# Mutations in an antibody Fv directed at the DNA mismatch repair protein Vsr

Target, Vsr from Actinomycetes: MQANRSRDTKPELALRRAVHARGLRYRVATRPLPALRRTADLVFPRQKVAVFLDGCFWHGCPEHHTKAARNSEYWKAKVRRNRERDVDTTERLTGEGWVVIRFWEHEDPLAAALIVERAVKDRNASR

Starting Fv: VH: QVQLVQSGSEVKKPGASVKVSCKASGYTNPQLIISWVRQAPGQGLEWMGWIKPYNGETKYGNNLQGRVTVTTDTSTATAYMEVRSLTSDDTAVYYCARSNMVYGVIISFVWGQGTLVTVSS VL: DVVMTQSPLSLPVTLGQPASISCRSSQSLLNDDGIILLNWFQQRPGQSPRRLIYKASSRASGVPDRFSGSGSGTTFTLKISRVEAEDVGIYYCMQALQLPLTFGQGTKVEIK

Folding the sequences together gives this model.
């Protein structure tokens, strides 16, 4: 069973602060599509931008996952299931016209915020 | 809807270079991958290479002997592909394509309108 | 490089009848997550290609349900259940398992 994720983890807060500092306003831990039981870490409903912050351990980050995966077939199956869900989520949101942006939790939140800002501003300009 | 608009057709002499542009209208997400694919007259599709705008990483197909360079200008949402030392075998339609890829799965694959490059003496 | 081989290369069809195109890969296209990285594209005369199928059997957005994909391992099939006039063109399979991305030779579909 996937470990229960609490909200407001340190990487989540760092990303939110960096995005907020760029003057952007967003919803947190929200379903981009109300009927789809998939929550994104940051959502810009008007611009249809959804941001996911993927845990390195549970989603198979190349830098951190390799050590854990070697120890458990249960663990390999769990990571595979999470990655399949990530693909499915991206498919469904993209099919509804959303821009989906994904980061690993270890990525620099300041750099990630610049990518988010660019996507949001481009959606504003193309609307 | 985001569209990819390519520069116009070109006629070149052997030995020259060509640089084709590909501009994404209304969209500049640097996590998307920009690919270049060419199609010689009456022939199939050949992947030439790609660039990831967010980090500048490039990969190239094996058949172009180092003659291809792909770049991006994120400030203008434009990708470029240059082929040097042209021969008549390089006569083709050159397409850019934008893709979103998650764990190797190509979620989307959107093509530009193509640019005809004719190489003749 | 992964070699993609299509058959037939030319496929005359009758309107309203089914059509089938085969694609073989030189190696399995299954990735470590159990996903088959095989795509199908359609190129109508004078137009850019568009994607029909990804993951061997998933239809891309806006693709009519008369198109279906199947296959596993190294053998894949694109089917058109009832051919329409707008289905004329060249169909390509493409693998995305490894670089370089490689296409089949194409199958030209034309009305008899």
């Amino acid at each position: 069973m996937q470990a229960n994720r609490s909200r407001d983890t340190k990487p989540e807060l760092a990303l939110r602060r960096a995005v907020h500092a760029r003057g952007l306003r967003y919803r947190v831990a929200t379903r981009p599509l109300p009927a789809l039981r998939r929550t994104a870490d940051l959502v810009f409903p008007r611009q249809k931008v959804a941001v996911f912050l993927d845990g390195c351990f549970w989603h198979g980050c190349p830098e951190h996952h390799t050590k854990a995966a070697r120890n458990s077939e249960y663990w390999k199956a769990k990571v595979r299931r999470n990655r399949e869900r990530d693909v499915d989520t991206t498919e469904r949101l993209t099919g509804e016209g959303w821009v989906v942006i994904r980061f690993w939790e270890h990525e620099d939140p300041l750099a990630a915020a610049l990518i988010v800002e660019r996507a949001v501003k481009d959606r504003n300009a193309s609307r | 809807q985001v569209q990819l608009v390519q520069s116009g057709s070109e006629v070149k002499k052997p030995g020259a270079s060509v640089k084709v542009s590909c501009k994404a209208s209304g969209y500049t997400n640097p996590q998307l991958i920009i690919s270049w694919v060419r199609q010689a007259p009456g022939q199939g599709l050949e992947w030439m290479g790609w660039i990831k705008p967010y980090n500048g990483e490039t990969k190239y197909g094996n058949n172009l002997q180092g003659r291809v360079t792909v770049t991006t200008d994120t400030s203008t949402a434009t990708a470029y592909m240059e082929v040097r030392s042209l021969t008549s075998d390089d006569t083709a339609v050159y397409y850019c394509a934008r893709s979103n890829m998650v764990y190797g799965v190509i979620i989307s694959f959107v093509w530009g309108q193509g640019t005809l490059v004719t190489v003749s003496s | 490089d992964v070699v993609m081989t299509q058959s037939p290369l030319s496929l005359p069809v009758t309107l309203g009848q089914p059509a089938s195109i085969s694609c073989r890969s030189s190696q399995s296209l299954l990735n470590d997550d159990g996903i088959i990285l095989l795509n199908w594209f359609q190129q109508r005369p004078g137009q850019s290609p568009r994607r029909l199928i990804y993951k061997a059997s998933s239809r891309a957005s806006g693709v009519p349900d008369r198109f279906s994909g199947s296959g596993s391992g190294t053998t894949f099939t694109l089917k058109i259940s009832r051919v329409e006039a707008e289905d004329v063109g060249i169909y390509y399979c493409m693998q995305a398992l490894q670089l370089p991305l490689t296409f089949g030779q194409g199958t030209k579909v034309e009305i008899k």

The site spans a target helix carrying R83, D86, V87, T90 and E91, a strand from V99 to W104, and a second helix carrying I115, R118 and D122. CDR-H3 and the light chain face the first helix, and CDR-H1 faces the strand and second helix. Binder residues are prefixed H: (heavy) or L: (light), target residues are unprefixed, and numbering is sequential along each chain.

All structures and binding effects are computed rather than measured. Each design is made from, and compared with, the best design so far.

## H:N29→R

H:N29→R in CDR-H1 has a neutral predicted influence on binding. The asparagine only grazes the target, whereas arginine lies against V99 and I101. These hydrophobic side chains offer no partner for its charge, which may limit the benefit. The mutation is not kept.

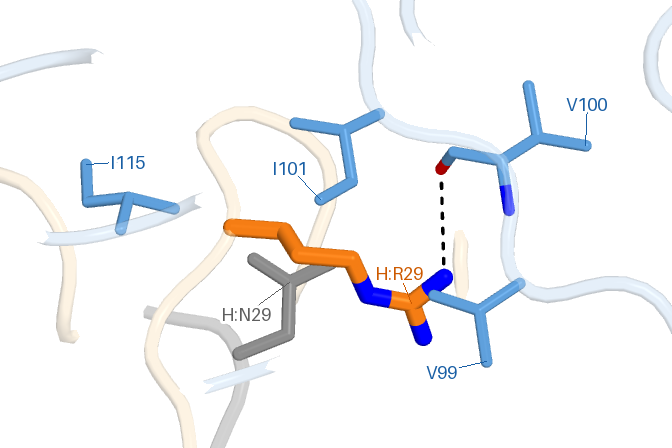
H:N29→R near target V99, V100, I101 and I115, with the old binder laid onto the new pose (old side chain gray, new orange, target blue). Each close-up shows one of several predicted models, with close polar atoms joined by dashes; the discussion ignores those that don't recur across predictions.

## H:Y103→L

H:Y103→L in CDR-H3 pushes predicted binding sharply downward. Tyrosine rests against R83, D86 and W104 and hydrogen-bonds to D86. Leucine, with neither ring nor polar group, contacts only R83 and V87. Losing D86 and W104 without compensation probably explains the drop, and tyrosine stays.

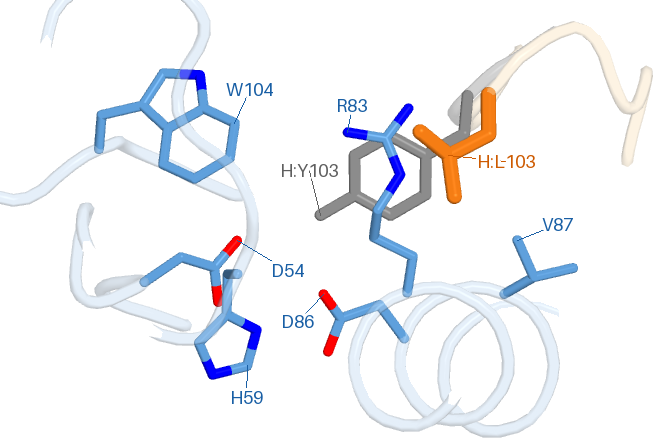
H:Y103→L with target R83, D86, V87 and W104.

## H:G26→D and H:Y27→R

H:G26→D with H:Y27→R makes for an essentially unchanged binder in the prediction. Position H:26 remains peripheral, brushing S126, while H:27 trades tyrosine's contact with V99 for arginine's with D122. The exchange appears roughly even, and neither mutation is kept.

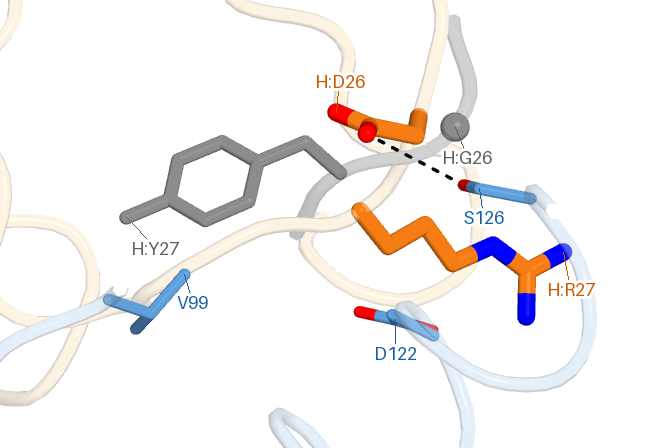
H:G26→D and H:Y27→R with target V99, D122 and S126.

## H:T28→P

With H:T28→P, the binder is expected to bind much as before. Threonine hydrogen-bonds to D122 through both side chain and backbone. Proline cannot donate such bonds and leans on R118 instead. Contacts elsewhere rearrange, with H:Q31 and H:V102 settling against R102. The D122 bonds seem replaceable, but threonine stays.

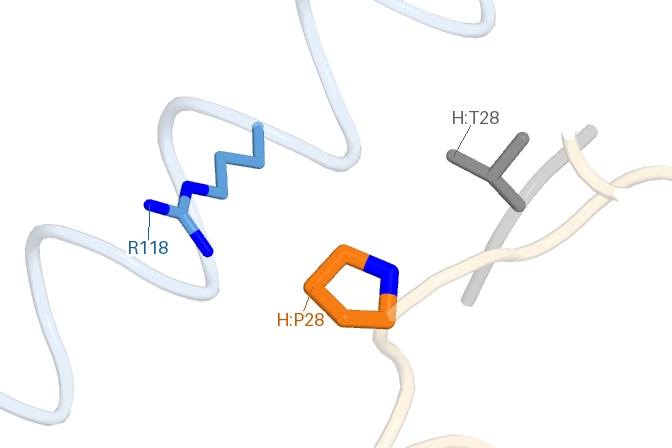
H:T28→P beside target R118, with the old binder laid onto the new pose.

## H:G26→F and H:Y103→I

For predicted binding, H:G26→F with H:Y103→I is about neutral. Isoleucine keeps only the R83 contact, while phenylalanine reaches V99, D122 and R123, which glycine could not cover. The pose shifts, and the H:S108 backbone bonds to E91. These gains may offset the loss of D86 and W104, so a ring at H:103 is not indispensable in every context. The pair is not kept.

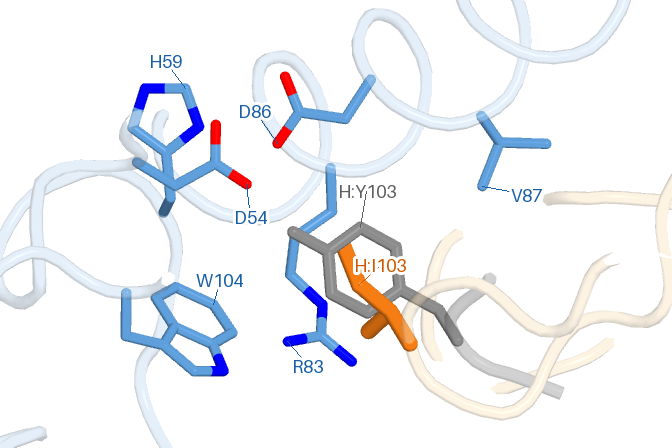
H:Y103→I with target R83, D86, V87 and W104.

## H:I107→R

H:I107→R in CDR-H3 strongly disfavors binding in the model. Isoleucine lies across T90, E91 and T94, whereas arginine contacts only V87. E91 also loses its hydrogen bond to L:Y54 and its salt bridge to L:K55. Despite the nearby acid, a long cation seems to disrupt this junction of the two chains, and isoleucine stays.

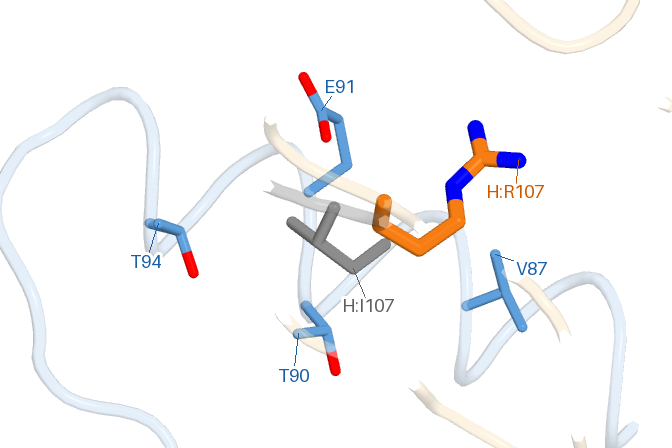
H:I107→R with target V87, T90, E91 and T94.

## H:V102→P

H:V102→P lowers predicted binding. Valine touches V87 and T90, but proline keeps only V87, and the backbone bond from L:D33 to R80 disappears. Both contacts are also lost in other designs without harm, so proline's constraint on the CDR-H3 backbone may matter more. Valine stays.

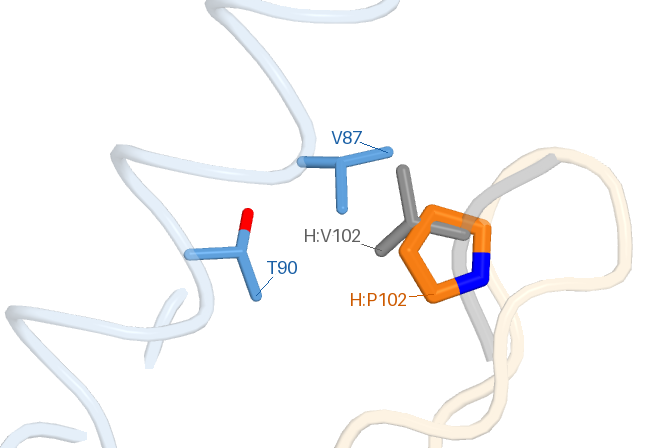
H:V102→P with target V87 and T90.

## H:S108→G

H:S108→G in CDR-H3 makes for a better predicted binder. Serine has no stable target contact, whereas the glycine backbone hydrogen-bonds to E91. H:Q31 and H:V102 close against R102 and H:Y103 bonds to D54, while contacts with V99, T90 and T94 lapse. Similar changes occur in neutral designs, so they explain the gain only partly; glycine may also let the loop settle more easily. This becomes the best design so far.

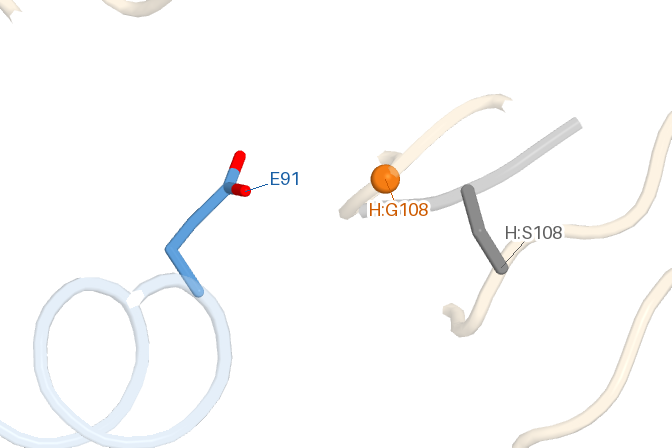
H:S108→G with target E91.

## H:Q31→W and L:D33→W

With H:Q31→W and L:D33→W, the binder is expected to bind far less avidly. H:W31 preserves glutamine's contact with R102 and its bond to that residue's backbone. In CDR-L1, L:W33 spreads over H65, V79 and R83 but forfeits aspartate's salt bridge to R83, and L:I35 leaves V87. Lost charge pairing and added bulk are plausible causes, though the mutations cannot be judged separately. Neither is kept.

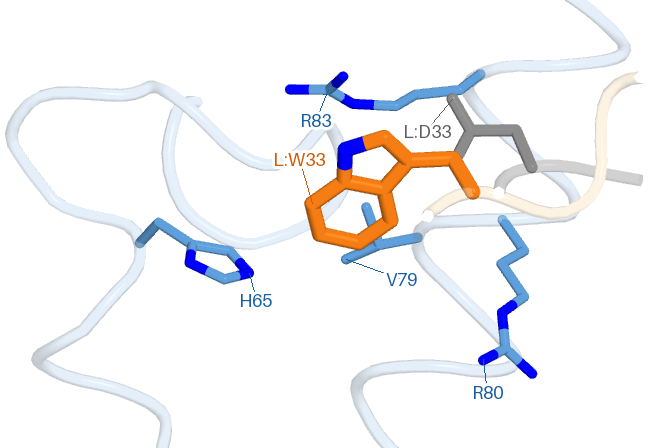
L:D33→W with target H65, V79, R80 and R83.

## H:N29→T and H:Y103→H

For predicted binding, H:N29→T with H:Y103→H is beneficial. Threonine rests against I101, replacing a bond that asparagine now makes to the V100 backbone, and H:Y27 gains V99, R118 and A119. Histidine keeps tyrosine's contacts with R83, D86 and W104 and its bond to D86, while exchanging the D54 bond for one to R83. A compact ring able to donate and accept hydrogen bonds plausibly suits these opposite charges, but the credit belongs to the pair. Both mutations enter the best design so far.

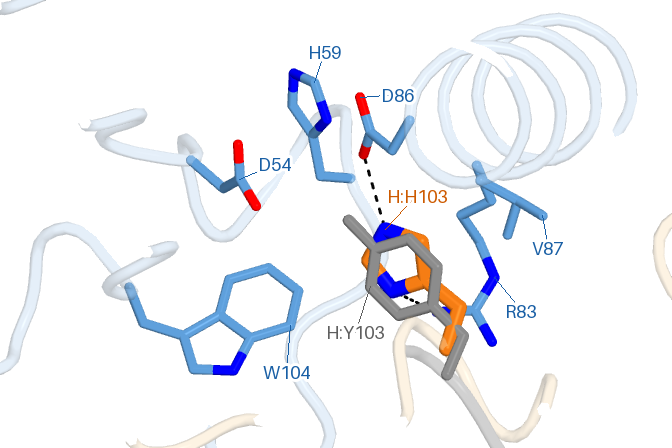
H:Y103→H with target D54, R83, D86 and W104.

## L:Y54→R and L:S61→D

L:Y54→R with L:S61→D has little predicted influence on binding. The framework arginine adds a salt bridge to tyrosine's contact with E91, and L:K55 switches from D88 to E91, but L:R51 loses its own bridge there. In CDR-L2, aspartate still touches G95 but lacks serine's bond to its backbone. Charge pairs seem mostly to be reshuffled, and neither mutation is kept.

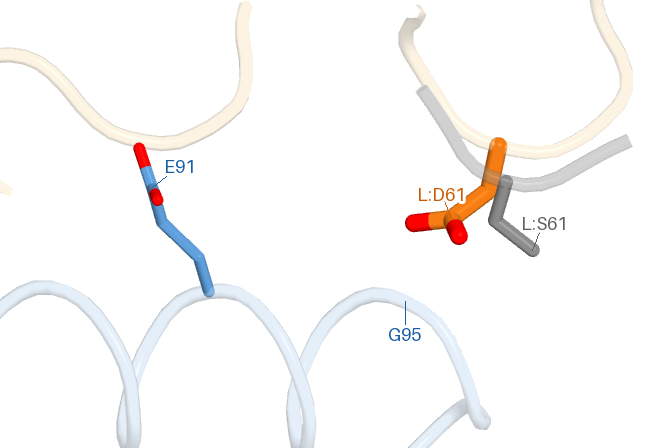
L:S61→D with target E91 and G95.

## H:Y54→K and H:I107→V

H:Y54→K with H:I107→V leaves predicted binding about level. In CDR-H2, lysine gives up tyrosine's contact with I115 and finds no lasting replacement. Valine loses V87 but still covers T90 and E91, suggesting that a smaller branched hydrophobe can serve at H:107. The pair is not kept.

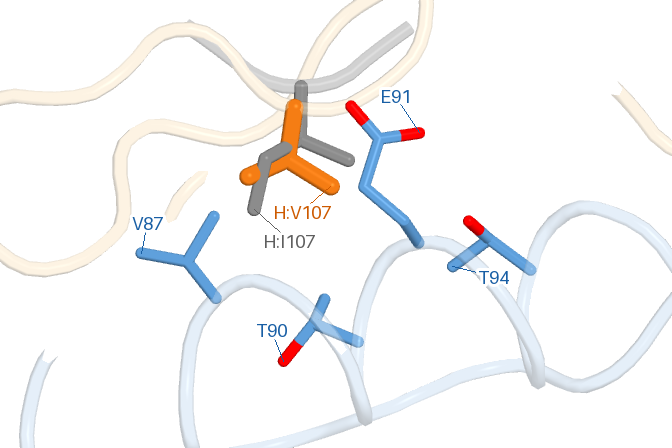
H:I107→V with target V87, T90, E91 and T94.

## H:I107→K and L:K55→Y

H:I107→K with L:K55→Y makes for a far worse predicted binder. The mutations remove the isoleucine covering V87, T90 and E91 and the lysine paired with D88. The complex cannot be modelled reliably, so new contacts are unknown. The result echoes H:I107→R, although L:K55→Y may contribute. Neither is kept.

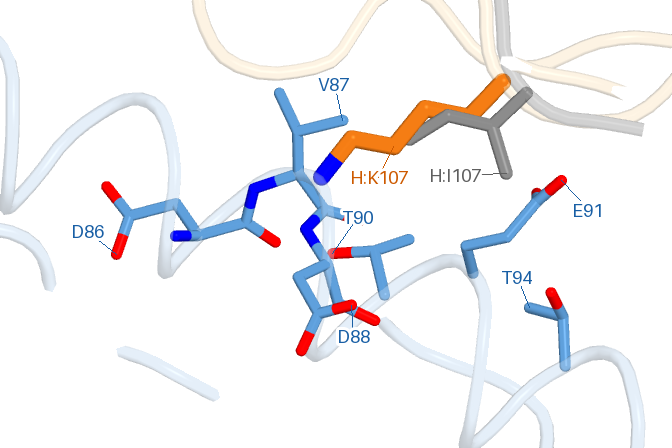
H:I107→K near target V87, D88, T90 and E91, with the variant laid onto the earlier design's pose.

## H:N100→S

With H:N100→S, the binder is expected to bind about as before. This CDR-H3 asparagine only skims T94, and serine makes no persistent contact, so little seems to be at stake. Asparagine stays.

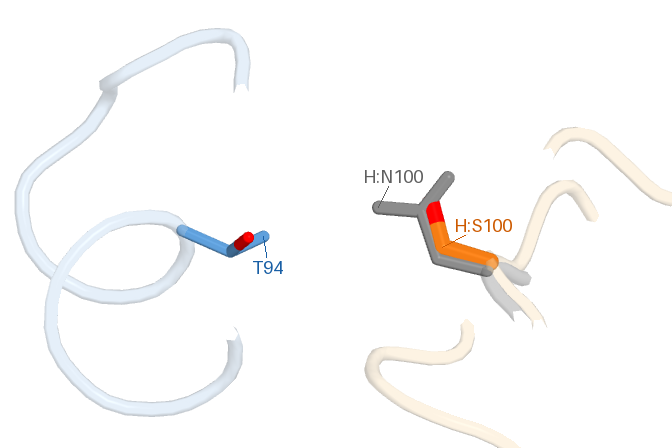
H:N100→S with target T94.

## L:D33→P

For predicted binding, L:D33→P is detrimental. Proline sits against R80 and R83 but cannot form aspartate's salt bridge, and H:Y27 loses R118, A119 and D122. As with tryptophan here, an uncharged residue accompanies a decline, suggesting that pairing with R83 matters. Aspartate stays.

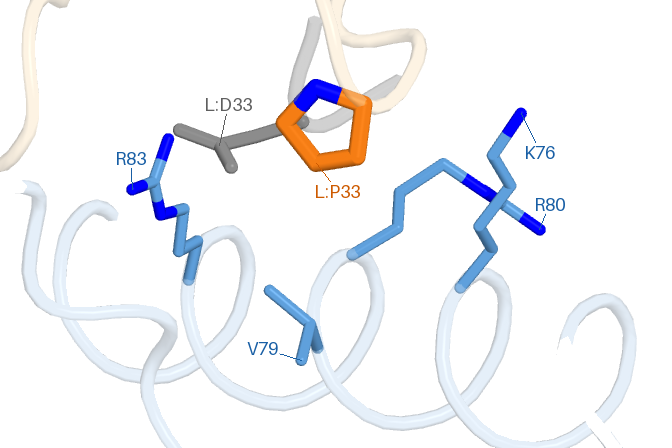
L:D33→P near target R80 and R83, with the old binder laid onto the new pose.

## The resulting design

The best design overall carries H:N29→T, H:Y103→H and H:S108→G. It is predicted to bind far better than the starting Fv, with a confidently modelled interface.

Final sequence: VH: QVQLVQSGSEVKKPGASVKVSCKASGYTTPQLIISWVRQAPGQGLEWMGWIKPYNGETKYGNNLQGRVTVTTDTSTATAYMEVRSLTSDDTAVYYCARSNMVHGVIIGFVWGQGTLVTVSS VL: DVVMTQSPLSLPVTLGQPASISCRSSQSLLNDDGIILLNWFQQRPGQSPRRLIYKASSRASGVPDRFSGSGSGTTFTLKISRVEAEDVGIYYCMQALQLPLTFGQGTKVEIK

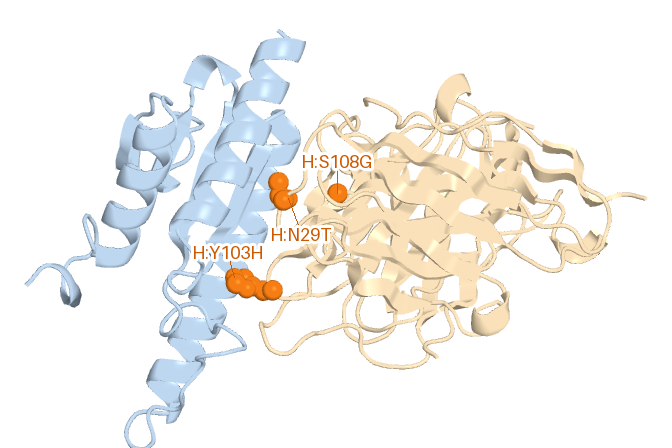
The final complex, with the target pale blue, the binder pale orange and side chains that differ from the start as orange spheres.

## What the target wants from a binder

The predictions favor a CDR-H3 fitted closely to the R83–E91 helix. This means a hydrogen-bonding ring at H:103 against R83, D86 and W104, branched hydrophobes at H:102 and H:107 over V87 and T90, and glycine at H:108. Histidine at H:103 does best, though only tested alongside threonine at H:29.

Around this core, they favor an acid at L:33 for R83, while L:R51 and L:K55 meet E91 and D88. H:Y27, H:T29, H:P30 and H:Q31 cover the strand and second helix, where several substitutions are tolerated.

The predictions argue against long cations at H:107, leucine alone at H:103, proline at H:102 and loss of the charge at L:33. Extra positive charge near E91 brings no predicted gain in these designs.